# Replacements in a minibinder against the tankyrase WGR domain

The target was the WGR domain of the Caenorhabditis elegans poly [ADP-ribose] polymerase tankyrase: GLVSFCDETQQYFDVLMNKTDLMYGRCGFHNFYRMQIIKRRDAELFILFTNWGRIGSGMGEFQTTPFNSLELAAKEFKSIFKSKSGNEWAPLANFRDMPKKY

The starting design was an 84-residue minibinder: SRLKVVSVKNIPDKAKRKDGTEVDANAMRIRLEDENKRGMFTVITIYAMPDAKEEALEVAKEILRAMGVKSFEYEGREIDLENN

Here is the predicted structure of the unmutated complex.
């Protein structure tokens, strides 16, 4: 499959966010959250792929959610992006640092 | 894929201890962009005590080196990650 492109922002639907917490010493949290929209080559099928876990623990956990259109997949992608980062989906230059978020 | 650091910022924040109490923290936020695939971006956040920014920077260097970053700008200085 191919990672889908967002014409509005001129970016791919492909994000990786890492968070490392040293407040608990060297045994603190080192977490990642990744998501992509992947189009199947031979079908009008768009897979929202989400993947999360501890950094260095292998693949972590994942979820695949199928949609029949890019518009529906992108809506969910943007909703999750806002929930995790506190930002509306926009070009990277507009990304604002939000307390307690990715 | 080649990642480039776009910015590094230190942001005052809060963090929770294991007992649930909130304490002051510093969130070092690092934004990276893929030089060859402009639409992908990566954000790294490192929480540490406000007086432990040097330790946070050393952790950041380790993470960035592992990601293949060769150098980055921090507080107006160029930091070289290539080993000698």
């Amino acid at each position: 499959g191919l990672v889908s492109f967002c014409d509005e922002t001129q970016q791919y639907f492909d994000v990786l966010m890492n968070k490392t917490d040293l407040m608990y010493g060297r045994c603190g949290f080192h977490n990642f959250y990744r998501m992509q929209i992947i189009k199947r080559r031979d079908a009008e099928l768009f897979i929202l792929f989400t993947n999360w876990g501890r950094i260095g623990s292998g693949m972590g956990e994942f979820q695949t959610t199928p949609f029949n259109s890019l518009e529906l997949a992108a809506k969910e992608f943007k909703s999750i992006f806002k929930s995790k980062s506190g930002n509306e989906w926009a070009p990277l230059a507009n990304f604002r640092d939000m307390p307690k978020k990715y | 894929s080649r990642l480039k650091v776009v910015s590094v910022k230190n942001i005052p924040d809060k963090a929770k201890r294991k007992d649930g109490t909130e304490v002051d923290a510093n969130a070092m936020r690092i934004r990276l962009e893929d030089e060859n695939k402009r639409g992908m971006f990566t954000v790294i956040t490192i929480y540490a005590m406000p007086d432990a920014k040097e330790e946070a920077l050393e952790v950041a260097k380790e993470i960035l080196r592992a990601m293949g970053v060769k150098s980055f700008e921090y507080e107006g200085r160029e930091i070289d990650l290539e080993n000698n």

The site centered on an exposed target strand. The binder's third strand paired with it through backbone hydrogen bonds to target L16, N18, T20 and L22. Nearby, the target offered a hydrophobic patch (V15, F81, L92 and F95) and an acidic loop residue, D97, which formed salt bridges with binder K9, R29 and R31.

All structures and effects on binding described here were computed, and none was tested experimentally. Each step modified the incumbent, the best design up to that point. Replaced residues belong to the binder, and their contact partners to the target.

## Step 1: T45N + Y47F

Binder T45 paired with the backbone of target N18 and T20, while Y47 paired with T20 and L22 and lay against K19 and D21. Replacing them with asparagine and phenylalanine made no appreciable difference in silico, and the starting design stayed. The variant could not be placed reliably on the target, so its contacts could not be interpreted.

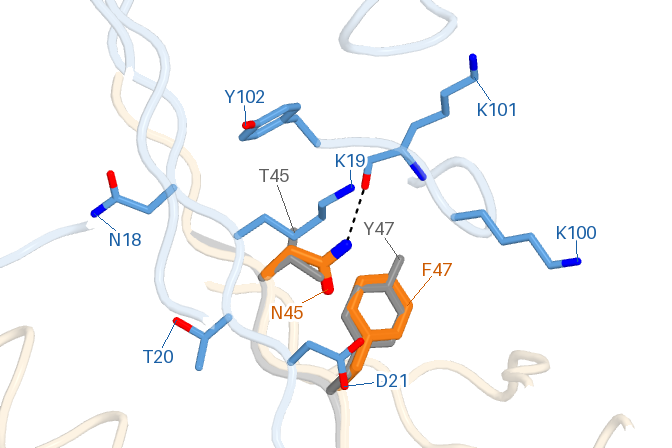
T45N + Y47F, with old side chains in gray, new ones in orange and target residues, including N18, K19, T20 and D21, in blue. Dashes in these pictures mark polar contacts in a single prediction; a bond that most other predictions lack is treated as absent in the text.

## Step 2: T42I + T45I

Two threonines became isoleucines: T42, which rested on target L16, and the strand-paired T45. The variant was predicted to bind more tightly and became the incumbent. I42 still touched L16, and I45 kept its backbone bonds while reaching target Y102. Extra nonpolar surface plausibly helped, though neither replacement could be credited alone.

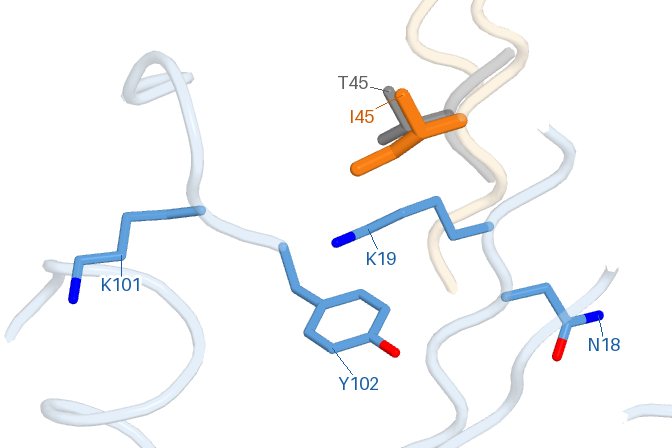
T45I beside target N18, K19, K101 and Y102.

## Step 3: I11Y + I44S

Tyrosine replaced I11, which met target D97 from the first strand, and serine replaced I44, which by now only grazed N18. The calculation favored the pair, and both were carried forward.

Y11 stayed against D97, but the binder moved, and its strand pairing slipped by one residue. S44 took over the backbone bonds to N18 and T20, I42 paired with L16 and N18, and I46 with T20 and L22. Binder M40 gained a backbone bond to target D14. Because side chains alternate sides along a strand, their roles changed too: I42 now faced M17 and F95, while F41 lay on L16. The new register may explain the gain, although the replacements were not tested separately.

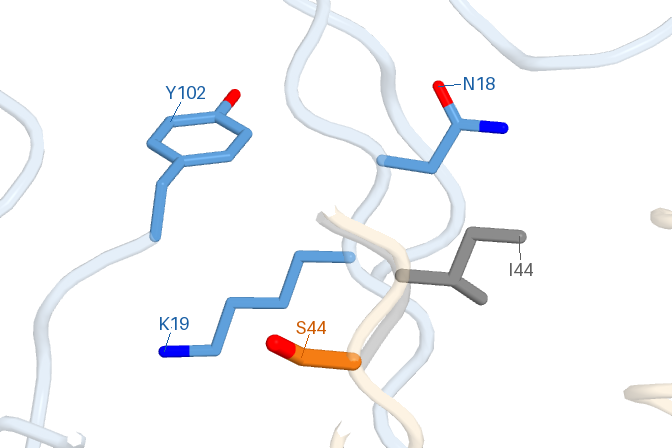
I44S with target N18, K19 and Y102.

## Step 4: S1G + F41L

The terminal S1, which had no lasting target contact, became glycine, and F41, on target L16, became leucine. Together they were predicted to diminish binding sharply and were dropped. L41 still touched L16 and G1 remained free. Binder R17 and K18 lost hydrogen bonds to target Y24, but the contacts did not account for so large a decline.

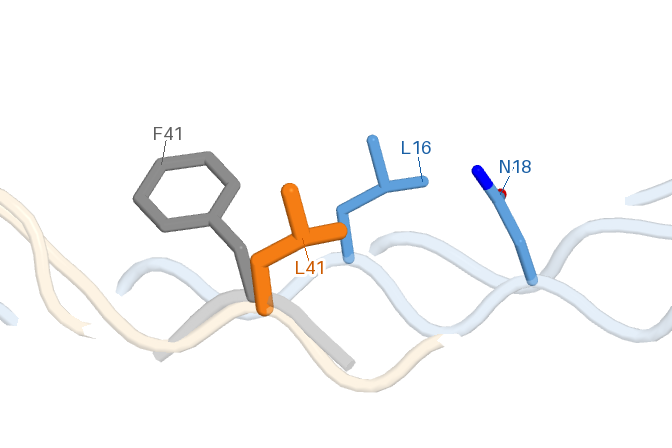
F41L near target L16 and N18.

## Step 5: K18I + I46M

Binder loop residue K18 leaned on target Y24 and made a backbone hydrogen bond to it, while I46 covered K19 and D21. With isoleucine and methionine in their places, predicted binding was essentially unchanged, and the incumbent stood. M46 reproduced the old contacts. I18 only brushed Y24, but binder R17 settled against that ring, perhaps compensating.

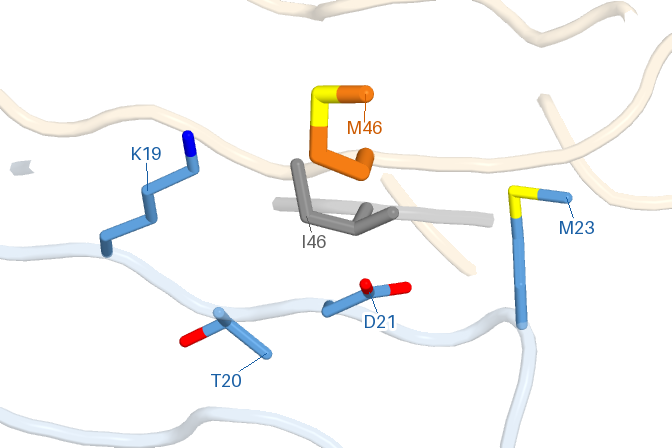
I46M alongside target K19, T20, D21 and M23.

## Step 6: K37Y + I46L

Tyrosine replaced K37, a loop residue that scarcely reached target Y12, and leucine replaced I46 over K19 and D21. This variant underperformed in silico and was set aside. Y37 contacted V3, Y12 and D14 and hydrogen-bonded to D14, while L46 kept its backbone pairing but lost K19. That loss, or the broken salt bridges to target D97 and K100, may have outweighed the new loop contacts.

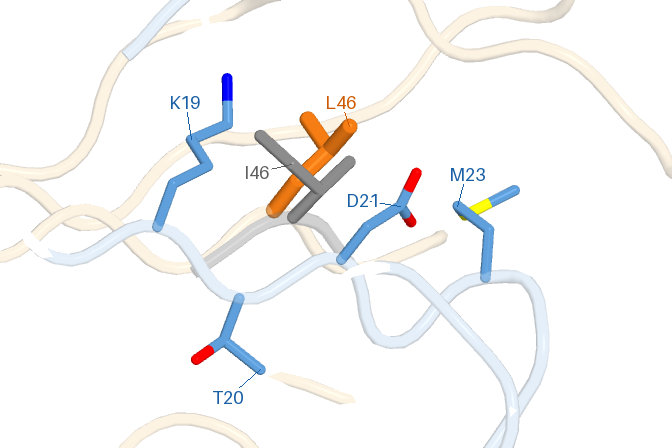
I46L alongside target K19, T20, D21 and M23.

## Step 7: V43I + S44I

V43, lying against target N18, and S44, paired with N18 and T20, both became isoleucine. The calculation disfavored the result, and neither was kept. The binder shifted so that I43 paired with L16 and N18 and touched M17, as in the starting register, while I44 merely rested on N18. Binder M40 lost its backbone bond to D14, suggesting that the shift was costly.

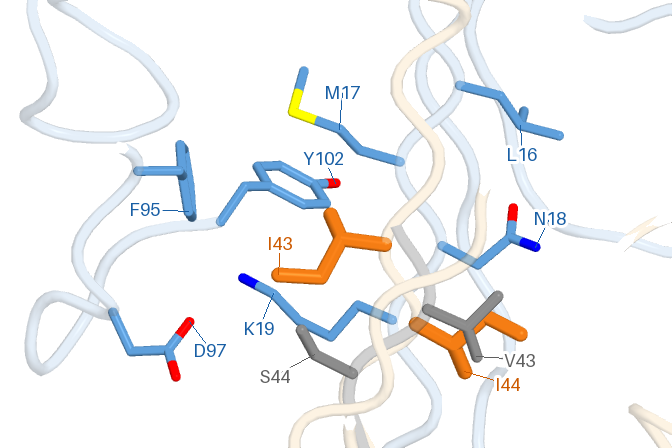
V43I + S44I among target L16, M17, N18, K19 and F95.

## Step 8: R29N + I45W

Asparagine replaced R29, the second-strand residue salt-bridged to target D97, and tryptophan replaced I45, which sat on L22. The design was predicted to bind more weakly and was discarded. In a shifted pose, W45 claimed the backbone bonds to N18 and T20 and spread across K19, D97, M98, P99 and Y102. Neutral N29 touched D97 without a salt bridge. The broad tryptophan contact apparently did not repay the rearrangement.

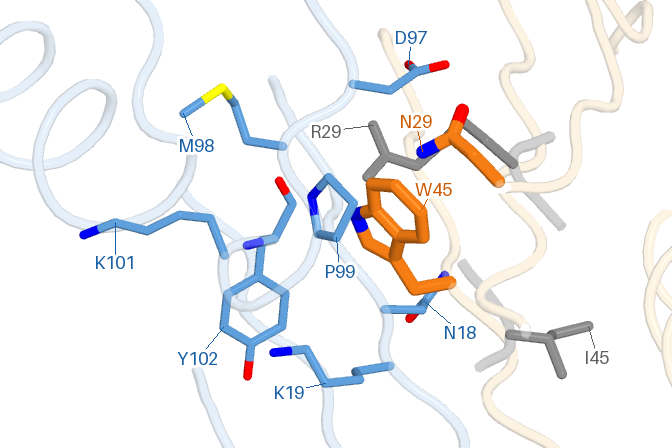
R29N + I45W with target K19, D97, M98, P99 and Y102.

## Step 9: F41H + I42T

F41, on target L16, became histidine, and I42, against M17 and F95, became threonine. The pair slightly underperformed the incumbent in silico and was not retained. H41 still met L16. T42 preserved the backbone pairing but lost both hydrophobic partners, a likely cost of putting a smaller, polar side chain there.

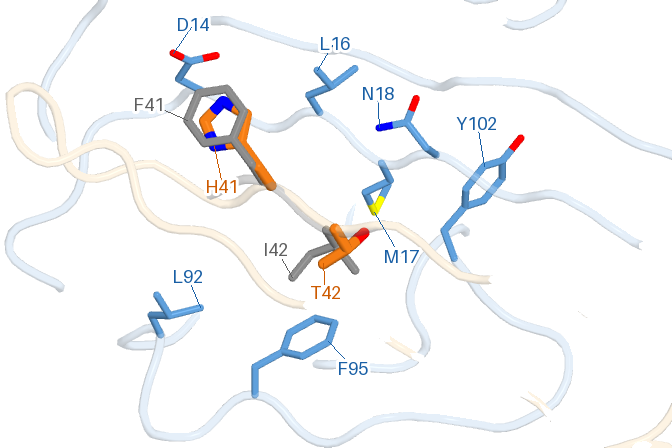
F41H + I42T near target L16, M17, N18 and F95.

## Step 10: K37L + R38N

Loop residues K37 and R38 both skimmed target Y12, with R38 also near Q11. Changing them to leucine and asparagine left the prediction about level and the incumbent in place. L37 lay against V3 and Y12, and N38 formed a backbone bond with Y12. Lost hydrogen bonds to target Y24 may have offset these additions.

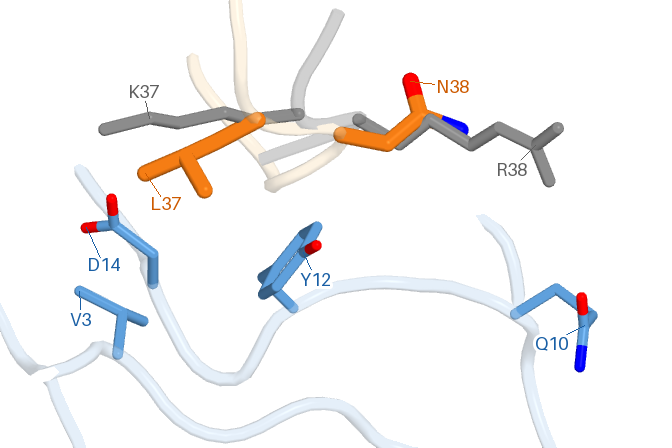
K37L + R38N beside target V3, Q10, Y12 and D14.

## Step 11: I42T + S44I

Threonine replaced I42, which contacted target M17 and F95, and isoleucine replaced S44, which paired with N18 and T20. The combination was predicted to diminish binding and went no further. The register held this time, and I44 reached K19 and Y102, but T42 again gave up M17 and F95. Both variants containing S44I had now fallen behind, hinting that a small residue suited this position, though neither isolated it.

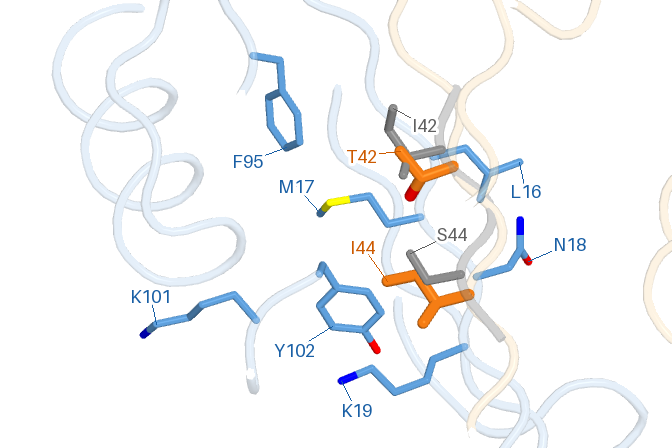
I42T + S44I with target M17, N18, K19, F95 and Y102.

## Step 12: I42F + I45L

I42, facing target M17 and F95, became phenylalanine, and I45, on L22, became leucine. The calculation strongly disfavored this variant, so both isoleucines stayed. F42 kept the same partners and L45 added T20, so the local contacts did not explain the drop. The ring may have fitted poorly, or the strand may have missed its beta-branched residues, which favor an extended backbone.

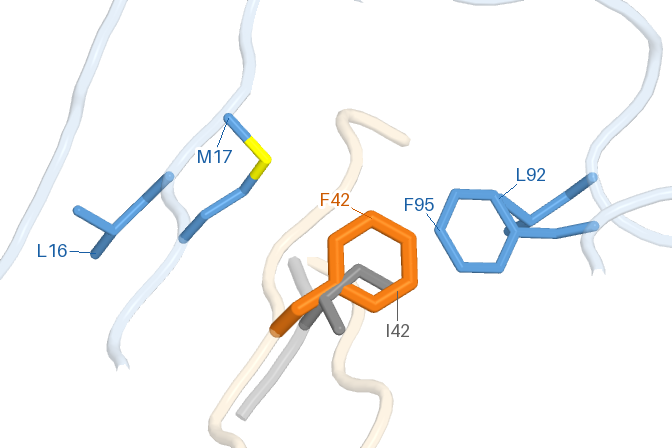
I42F among target L16, M17, L92 and F95.

## Step 13: R29V + V59A

Valine replaced R29, the salt-bridge partner of target D97, and alanine replaced V59, which touched L22 from the helix. Predicted binding hardly moved, and the incumbent remained. V29 still contacted D97, whereas A59 had no stable partner. The salt bridge therefore seemed dispensable, at least in this combination.

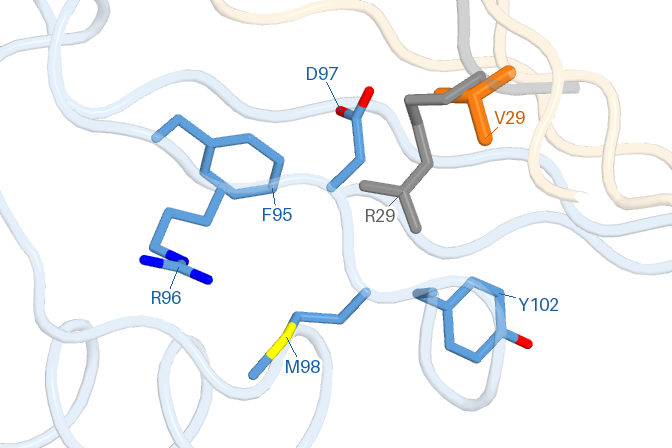
R29V beside target F95, R96, D97, M98 and Y102.

## Step 14: F41K + I63A

F41, on target L16, became lysine, and helix residue I63, on H30, became alanine. The variant roughly matched the incumbent in silico and was not adopted. K41 maintained the L16 contact and formed a salt bridge with D14, possibly balancing the loss of the helix contact with H30.

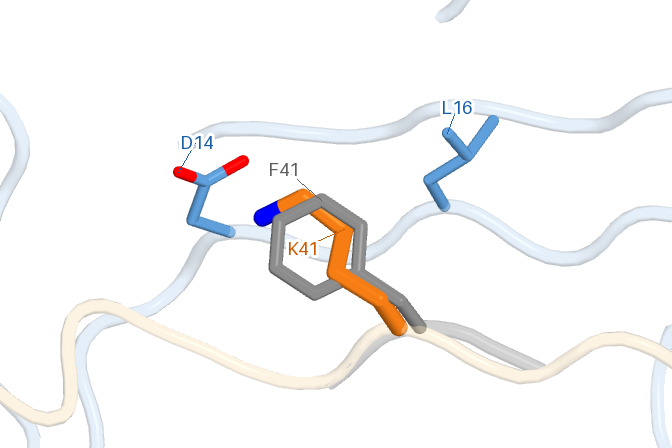
F41K with target D14 and L16.

## Step 15: R17F + K37I

Phenylalanine replaced first-strand R17, which made a backbone hydrogen bond to target Y24, and isoleucine replaced K37, at the fringe of Y12. The calculation showed no clear preference, leaving the incumbent unchanged. F17 rested on Y24, and I37 on Y12 and D14. Binder K16 and K18 lost contacts with Y24, so the variant probably just traded interactions.

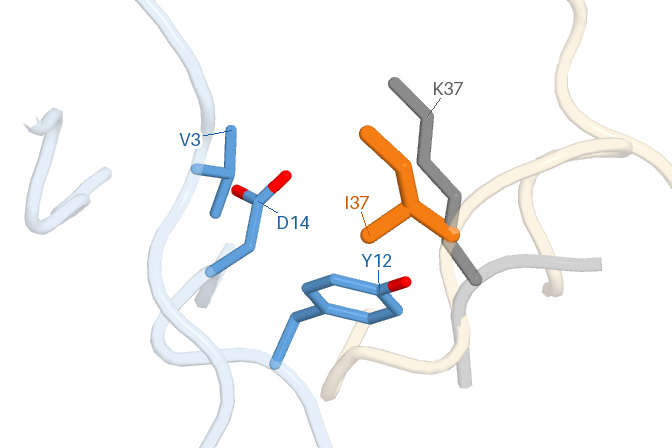
K37I near target V3, Y12 and D14.

## Step 16: V8A + F41L

First-strand V8, which had no persistent target contact, became alanine, and F41, on target L16, became leucine. This pair was predicted to boost binding and gave the new incumbent. A8 remained off the interface, L41 stayed on L16, and binder V59 gained contact with target T20.

The contacts offered no clear explanation. F41L had fared far worse alongside S1G, and the same hydrogen bonds to Y24 disappeared both times. The accompanying replacement seemingly mattered, perhaps through the binder's own fold.

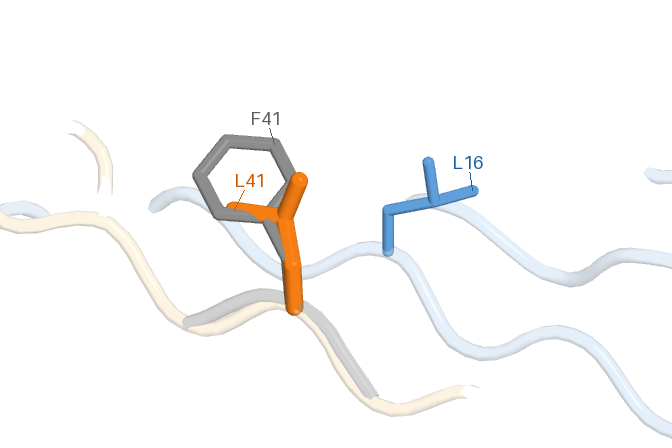
F41L against target L16.

## The final design

The best design carried V8A + I11Y + F41L + T42I + I44S + T45I. It far outperformed the start in silico, and its interface was modeled with confidence.

Its sequence was: SRLKVVSAKNYPDKAKRKDGTEVDANAMRIRLEDENKRGMLIVSIIYAMPDAKEEALEVAKEILRAMGVKSFEYEGREIDLENN

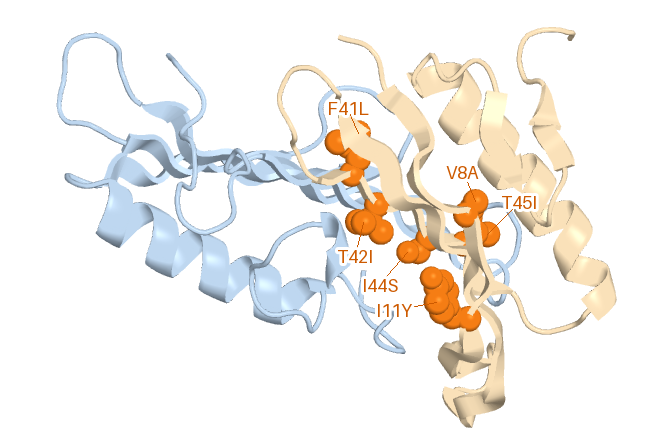
The final complex, with the target in pale blue, the binder in pale orange and side chains that differ from the start as orange spheres.

## What this target wants from a binder

The predictions favored a binder strand paired along target D14 to L22, with binder positions 40, 42, 44 and 46 supplying the backbone bonds. In that register, hydrophobic M40 and I42 covered the target patch of V15, F81, L92 and F95. The preferred designs had a small serine at 44 and beta-branched isoleucines at 45, against T20 and L22, and at 46, against K19 and D21. These preferences were inferred from paired replacements.

Binder position 41 reached L16 with varied side chains, and leucine's value there depended on context. Around the strand, binder R29 and R31 lay against target L92, F95 and D97, while helix residues E55 and E62 formed salt bridges with target R26, although those acids were never varied.

The calculations argued against combinations that placed threonine or phenylalanine at 42, put isoleucine at 44, or restored the starting register. Extra contacts from binder loop positions 37 and 38, or from tryptophan at 45, brought no predicted gain in the pairs tried.